Engineer: The target is a bacterial KOW domain-containing protein, possibly just one domain of it, and the binder is an antibody Fv.

Target sequence: MMELGTIVMVDHPRHPFNGSVGKVVGRRGNRTPDDMWILIYFASKMRSYLVPESILSVQTSGSAPDDKALH

Starting design: VH: EVQLVESGGSVVQPGRALRLSCAASGITLSEYEMYWVRQAPGKGLEWLGVIRVRRGNTYYADSVKGRFTISRDNSKNTLYLQMNSLRIEDTAVYYCAKETDDFWAFGPALDVWGQGTTVTVSS VL: QSVLTQPRSVSGSPGQSVTISCTGTSSDVGRYNYVSWYQQHPGKAPKFMIYDVSKRASGVPDRFSGSKSGNTASLIISGLQAEDEADYYCSSSASSSWIVFGGGTQLTVL

Computed backbone of the complex, before any changes:
């Protein structure tokens, strides 16, 4: 569903990263049959974290197409 | 204190429909994955389905897919289970349950359960 | 459909330890660390005890512990007390199912 380089926001009011924006840099398999662990780089934290796809919102408003290399 | 209270269980004939309710207090339902689980008399627990956080996507066990529908009414903070085409084997206590508050949990875990409501399908 | 395998019953005396096993396959218990344990007294709703194999739920005494080896998860109850007499259910996620429960184990404290 989400391609590498997609810009996403954590969209879950209880999640400590709620409202944080990052870039999809990997996938790490399923949490449930219909939900995947997504590896997201958060520049504000200088780290990558696993977040379930089900609580991510794609950030397309006002954004240019993403660069595929975040490194 | 988080509480879940199921209601709507009754005795019905095969082929009929029934809607169960699960009223929540102490949480906002749309912020949690919410589950339905049933237990037939003298039997074990059976997962029936789930409604996701916020967007409300639903997923069902094969045994009830196409017959049961989960929904919620956020203004009433209430979860529903619509059961259509009821069969004798649907006779059970029906529980609603909430996903754990531990956002680092690896998979589904159900930390608060209601008391259950009993559905009996009998001719 | 598929059910995780638990012994039908287990018994022990007050103060002893018992182990309740929960055996699945390499596509559920053996693949993921998603095992949970629930306690159910007669006529009551299940109570959340253990999740992610070994994490205790809030308020659960430390005499309850969990572990996993291969395709088998275990609930260990040390220092058995009369109130531990109940049915115990394990659960896991599987490749094809959100939650699969075990068949349940009746623990008797003699």

Where is the site?

Analyst: Mainly on two target loops, Asp11 to Phe17 and Asn30 to Asp35, and nearby strands. Binder residues carry H: or L: for the heavy or light chain, target residues have no prefix, and numbering is sequential along each chain. All structures and outcomes are inferred from computed predictions, not measured. Each step starts from the template, the best design so far.

Engineer: H:Val53 rests against His12, and H:Phe103 against His15 and Pro16. Would H:V53F with H:F103L bind any differently?

Analyst: Yes, more weakly, by prediction. Neither new side chain can be placed reliably, so the cause stays open.

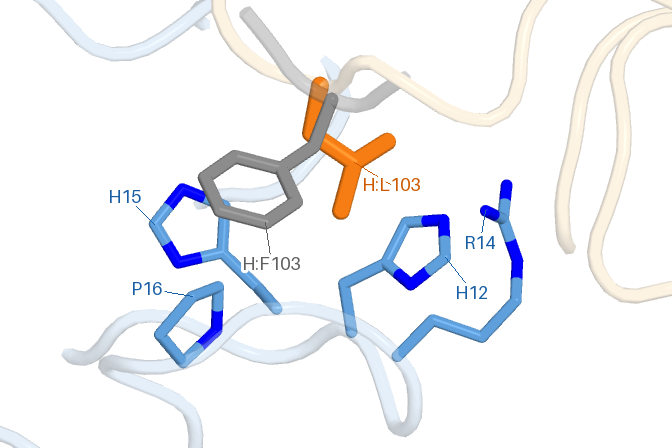
H:F103L near His12, Arg14, His15 and Pro16, with the old side chain gray, the new one orange and target residues blue. The close-ups each come from a single predicted structure, whose polar contacts are dashed; the text goes by what most predictions agree on, which may be fewer bonds.

Engineer: L:Tyr34 hydrogen-bonds to the Asn30 backbone and lies against Arg31. What is expected of L:Y34D?

Analyst: Binding likely improves, and this becomes the template. The aspartate makes no lasting contact, but H:Phe103 gains His12, while H:Trp104 meets Pro16 and bonds to the Leu50 backbone. L:Trp98 loses its hydrogen bond to target Asp34. Perhaps the smaller side chain lets CDR-H3, the third heavy-chain binding loop, settle closer.

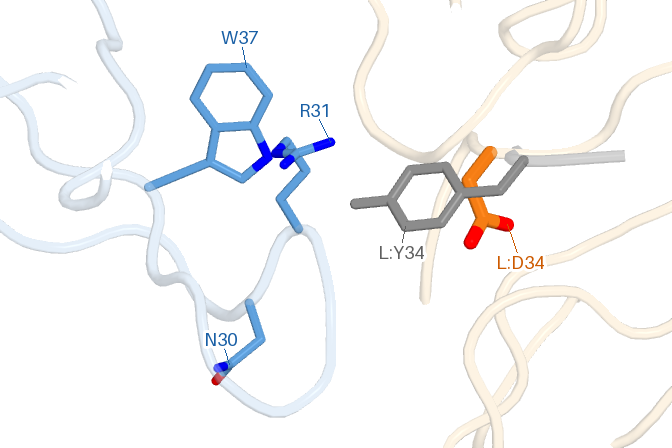
L:Y34D with target Asn30, Arg31 and Trp37.

Engineer: H:Gly107 only grazes Arg31. Is H:G107V likely to hurt?

Analyst: No, it should help greatly, and it is carried forward. Valine also just grazes Arg31, but neighboring H:Pro108 now packs against that arginine. Replacing flexible glycine may steady the loop in a useful shape.

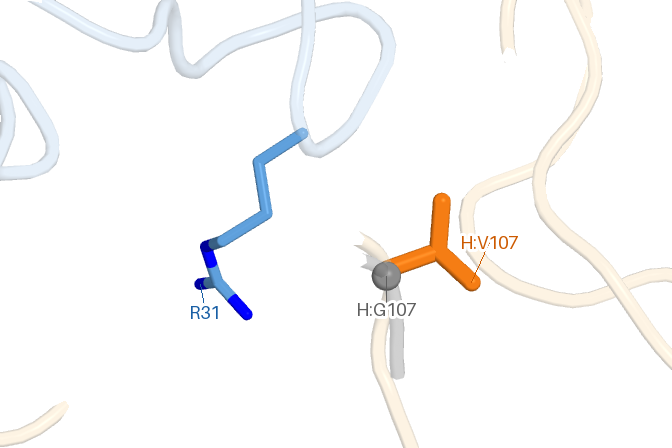
H:G107V with target Arg31.

Engineer: L:Arg31 brushes Asn30. L:Trp98 covers Thr32 and Pro33 and, in this template, again bonds to Asp34. Which way does binding move with L:R31K plus L:W98L?

Analyst: Sharply downward, in the prediction. Leucine keeps the packing without the bond, and lysine has no stable contact. H:Trp104 loses its Leu50 bond and H:Pro108 leaves Arg31, while hydrogen bonds shift in CDR-H2. Neither change can be blamed alone.

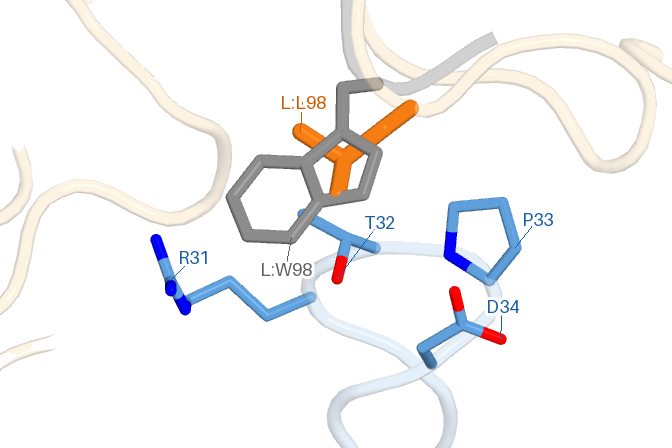
L:W98L with target Arg31, Thr32, Pro33 and Asp34.

Engineer: H:Tyr59 sits against Asp34. Is H:Y59L a gain or a loss?

Analyst: A predicted loss. Leucine hardly reaches Asp34, suggesting that the longer, flat ring fits this spot better.

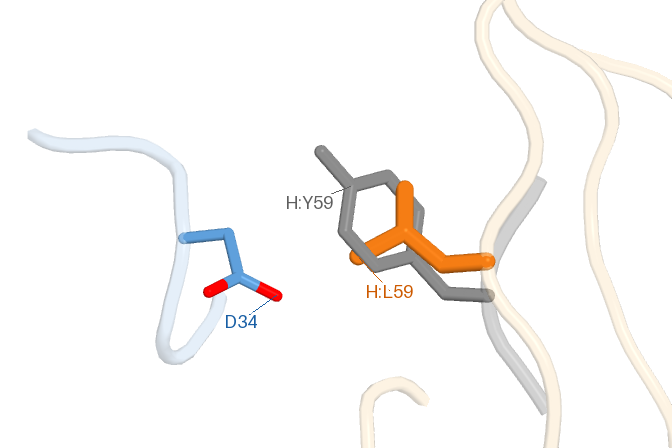
H:Y59L with target Asp34.

Engineer: H:Ala105 skims Trp37, while H:Phe106 packs against it and bonds to it through the backbone. Does H:A105G with H:F106W retain, exceed or fall short of the template's binding?

Analyst: It is expected to fall short. Glycine still skims Trp37, and tryptophan adds Arg28 and Leu50 to the old contacts, but H:Trp104 loses its Leu50 bond. The bigger ring may crowd it, or glycine may loosen the loop.

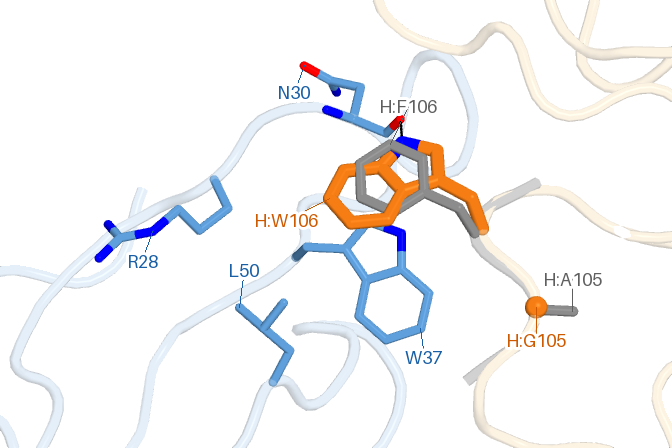
H:F106W and H:A105G with target Arg28, Asn30, Trp37 and Leu50.

Engineer: H:Arg54 forms a salt bridge with Asp11 and bonds to the Ser54 backbone. Would H:R54K alter binding?

Analyst: No, essentially no difference is predicted, so the template stays. Lysine keeps the salt bridge, and the lost backbone bond seems to matter little.

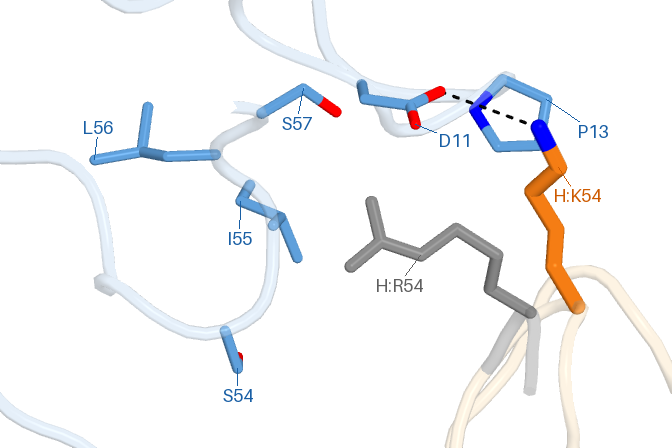
H:R54K with target Asp11, Ser54 and Ile55.

Engineer: H:Arg52 lies against Asp35, close to the like charge of Arg31. Give the expected outcome of H:R52E.

Analyst: Binding is likely much impaired. Glutamate might seem a good partner for Arg31, but it could be repelled by Asp35. With no trustworthy pose, that remains a guess.

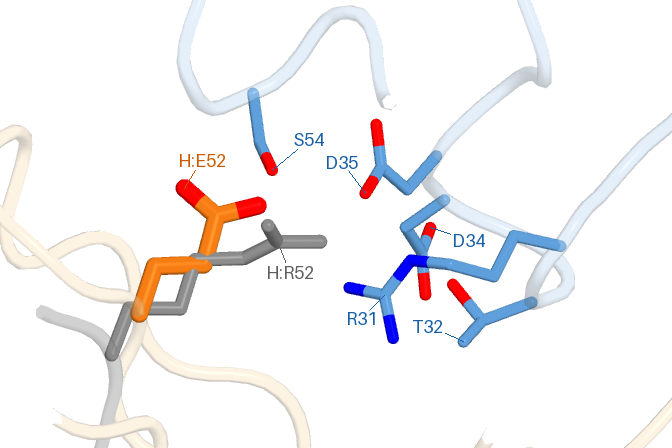
H:R52E with target Arg31, Thr32, Asp34 and Asp35.

Engineer: L:Tyr32 has no consistent target contact, and L:Trp98 still meets Thr32, Pro33 and Asp34. Is L:Y32N with L:W98L likely to harm the interaction?

Analyst: No, it is predicted to help, and both changes enter the template. Asparagine has no consistent contact either, and leucine keeps Thr32 and Pro33. H:Arg52 gains a bond to Thr32, and H:Arg54 packs against Asp11. Since L:W98L also appears in a losing pair, the accompanying change seems to matter, though leucine's own effect is unknown.

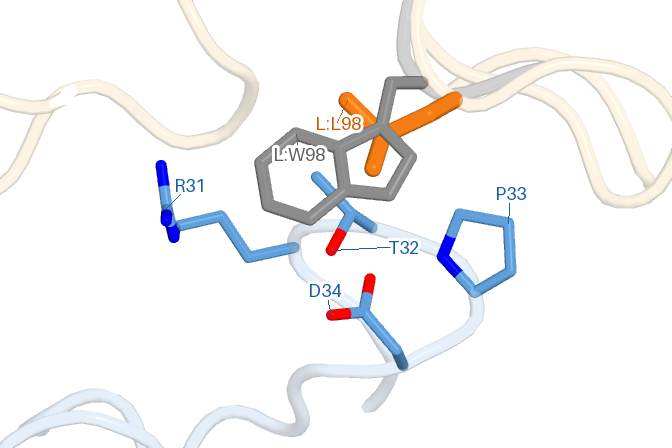
L:W98L beside target residues Arg31 to Asp34.

Engineer: H:Phe106 holds Trp37, and L:Ala94 lightly touches Pro33. In which direction do H:F106S and L:A94D take binding?

Analyst: Steeply downward, as modelled. Serine only brushes Arg31 and Trp37, and aspartate stays marginal at Pro33. Packing also disappears between H:Trp104 and Leu50, H:Pro108 and Arg31, and L:Leu98 and Pro33. Losing the ring is a plausible cause, but the new charge may contribute.

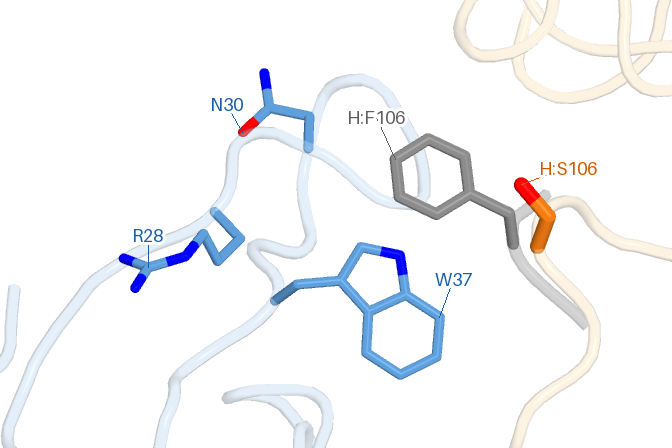
H:F106S with target Arg28, Asn30 and Trp37.

Engineer: L:Leu98 rests on Thr32 and Pro33. Does L:L98I gain or lose anything?

Analyst: The prediction is a wash, so leucine stays. Isoleucine keeps only Thr32, which suggests some tolerance for the shape of this hydrophobic side chain.

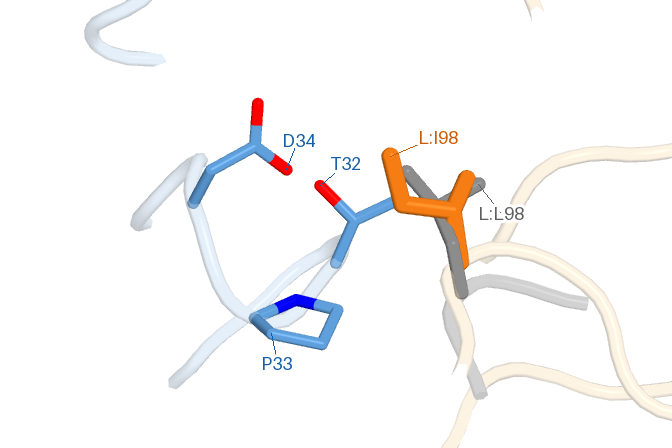
L:L98I with target Thr32, Pro33 and Asp34.

Engineer: H:Glu33 pairs with Arg31, near the like-charged Asp35, and L:Ala94 grazes Pro33. Does H:E33T with L:A94W match, beat or trail the template?

Analyst: Its computed binding trails far behind. Threonine has no firm contact, and tryptophan still only grazes Pro33. H:Glu99 switches its salt bridge from Arg14 to Arg31, H:Trp104 stops packing against Leu50, and H:Phe106 loses its Trp37 bond. Removing one acid may draw another out of place, though the two changes are not separated.

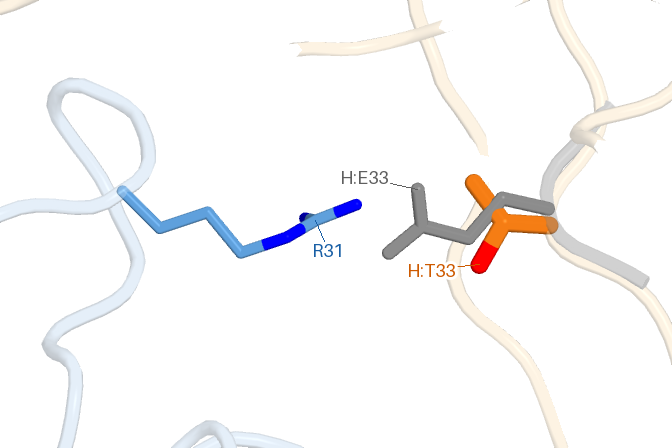
H:E33T with target Arg31.

Engineer: H:Trp104 nestles among His15, Pro16, Phe17, Trp37 and Leu50, bonding to the Leu50 backbone. Would H:W104F bind differently?

Analyst: Yes, weaker binding is predicted. Phenylalanine holds none of those contacts steadily. It is smaller and lacks the ring NH that donates a hydrogen bond, so being aromatic is apparently not enough.

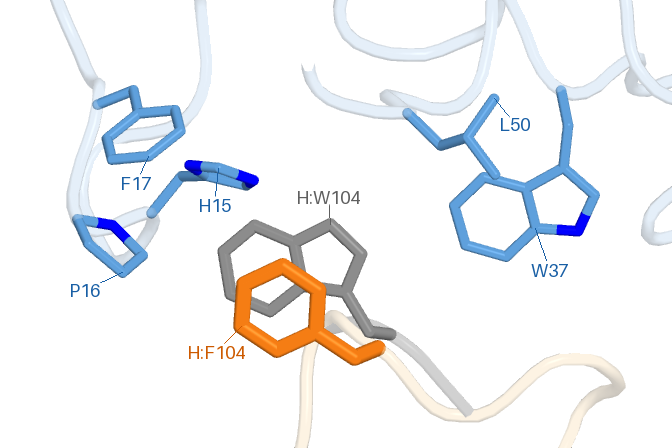
H:W104F with target His15, Pro16, Phe17, Trp37 and Leu50.

Engineer: H:Arg54 now packs against Asp11 and Ile55, besides its salt bridge and Ser54 bond. What is the outlook for H:R54Q?

Analyst: Binding is likely comparable, and the template stays. Glutamine keeps only the Ile55 contact, so even the salt bridge looks dispensable, perhaps because water competes for those charges.

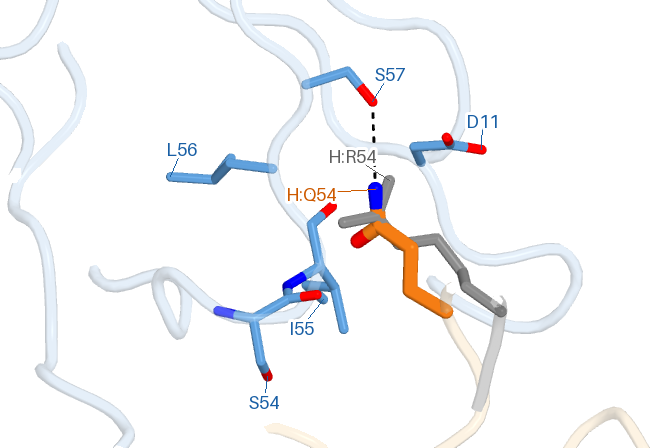
H:R54Q with target Asp11, Ser54 and Ile55.

Engineer: H:Arg52 bonds to Thr32 near Arg31, and H:Phe106 lies on Trp37. Is H:R52Q with H:F106W likely to hurt?

Analyst: Yes, it is expected to hurt badly. Glutamine bonds to Asp35 instead, and tryptophan touches Trp37 and Leu50 without the backbone bond. H:Tyr59 gains contacts, but H:Trp104 trades Trp37 and Leu50 for Tyr49. Both designs containing H:F106W lose the Leu50 bond, hinting at crowding, although neither isolates that change.

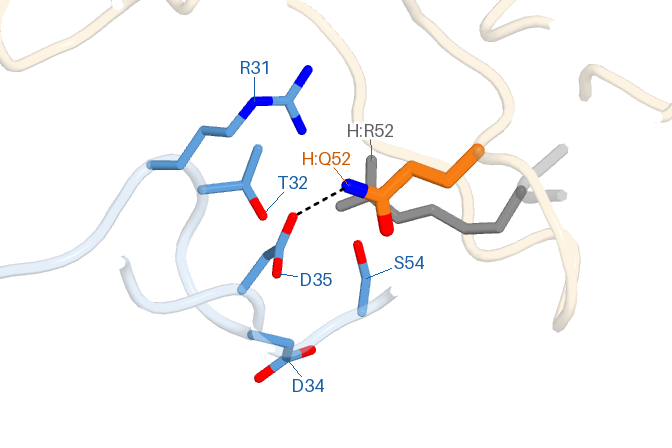
H:R52Q with target Arg31, Thr32, Asp34 and Asp35.

Engineer: H:Phe106 has its packing and backbone bond with Trp37, while L:Arg31 now lacks a stable contact. Which way does binding go with H:F106A plus L:R31N?

Analyst: Far downward, by prediction. Alanine scarcely reaches Arg31 and Trp37, and asparagine finds no regular partner. H:Trp104 loses His15, Trp37 and its Leu50 bond. The phenyl ring may help seat that tryptophan, though L:R31N could share the blame.

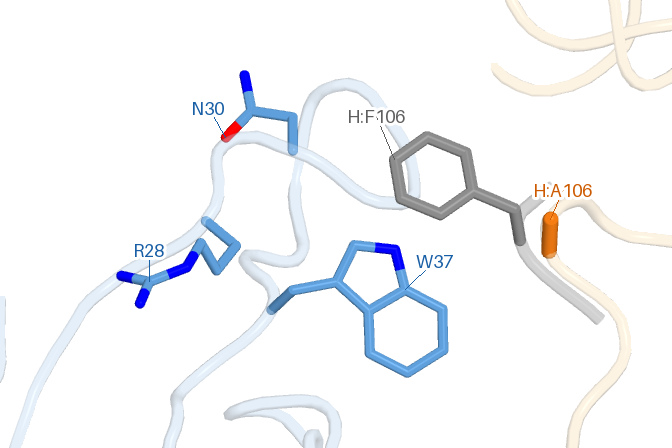
H:F106A with target Arg28, Asn30 and Trp37.

Engineer: Which design comes out best?

Analyst: The one carrying L:Y34D, H:G107V, L:Y32N and L:W98L. It is predicted to bind far better than the start, with a confidently modelled interface.

Final design: VH: EVQLVESGGSVVQPGRALRLSCAASGITLSEYEMYWVRQAPGKGLEWLGVIRVRRGNTYYADSVKGRFTISRDNSKNTLYLQMNSLRIEDTAVYYCAKETDDFWAFVPALDVWGQGTTVTVSS VL: QSVLTQPRSVSGSPGQSVTISCTGTSSDVGRNNDVSWYQQHPGKAPKFMIYDVSKRASGVPDRFSGSKSGNTASLIISGLQAEDEADYYCSSSASSSLIVFGGGTQLTVL

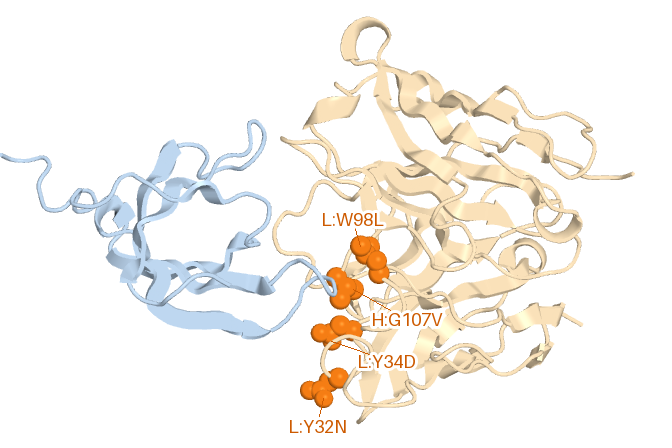
The final complex, with the target pale blue, the binder pale orange and side chains that differ from the start as orange spheres.

Engineer: What does this target want from a binder?

Analyst: The predictions favor an aromatic CDR-H3: H:Phe103 against the His12 to Pro16 stretch, H:Trp104 reaching the Leu50 backbone, and H:Phe106 on Trp37, followed by valine rather than glycine at H:107. They favor acids facing the target's arginines, with H:Glu33 at Arg31 and both H:Glu99 and H:Asp101 at Arg14, along with H:Arg52 at Thr32 and H:Tyr59 at Asp34.

In the light chain, they prefer aspartate over tyrosine at L:34 and, alongside L:Asn32, accept leucine or isoleucine at L:98. The gains seem largely indirect, since the new contacts appear at unchanged residues. H:54 tolerates arginine, lysine or glutamine.

They argue against glutamate at H:52, leucine at H:59 and a smaller ring at H:104. Removing the acid at H:33 or resizing H:106 also looks unfavorable, though that evidence comes only from paired changes.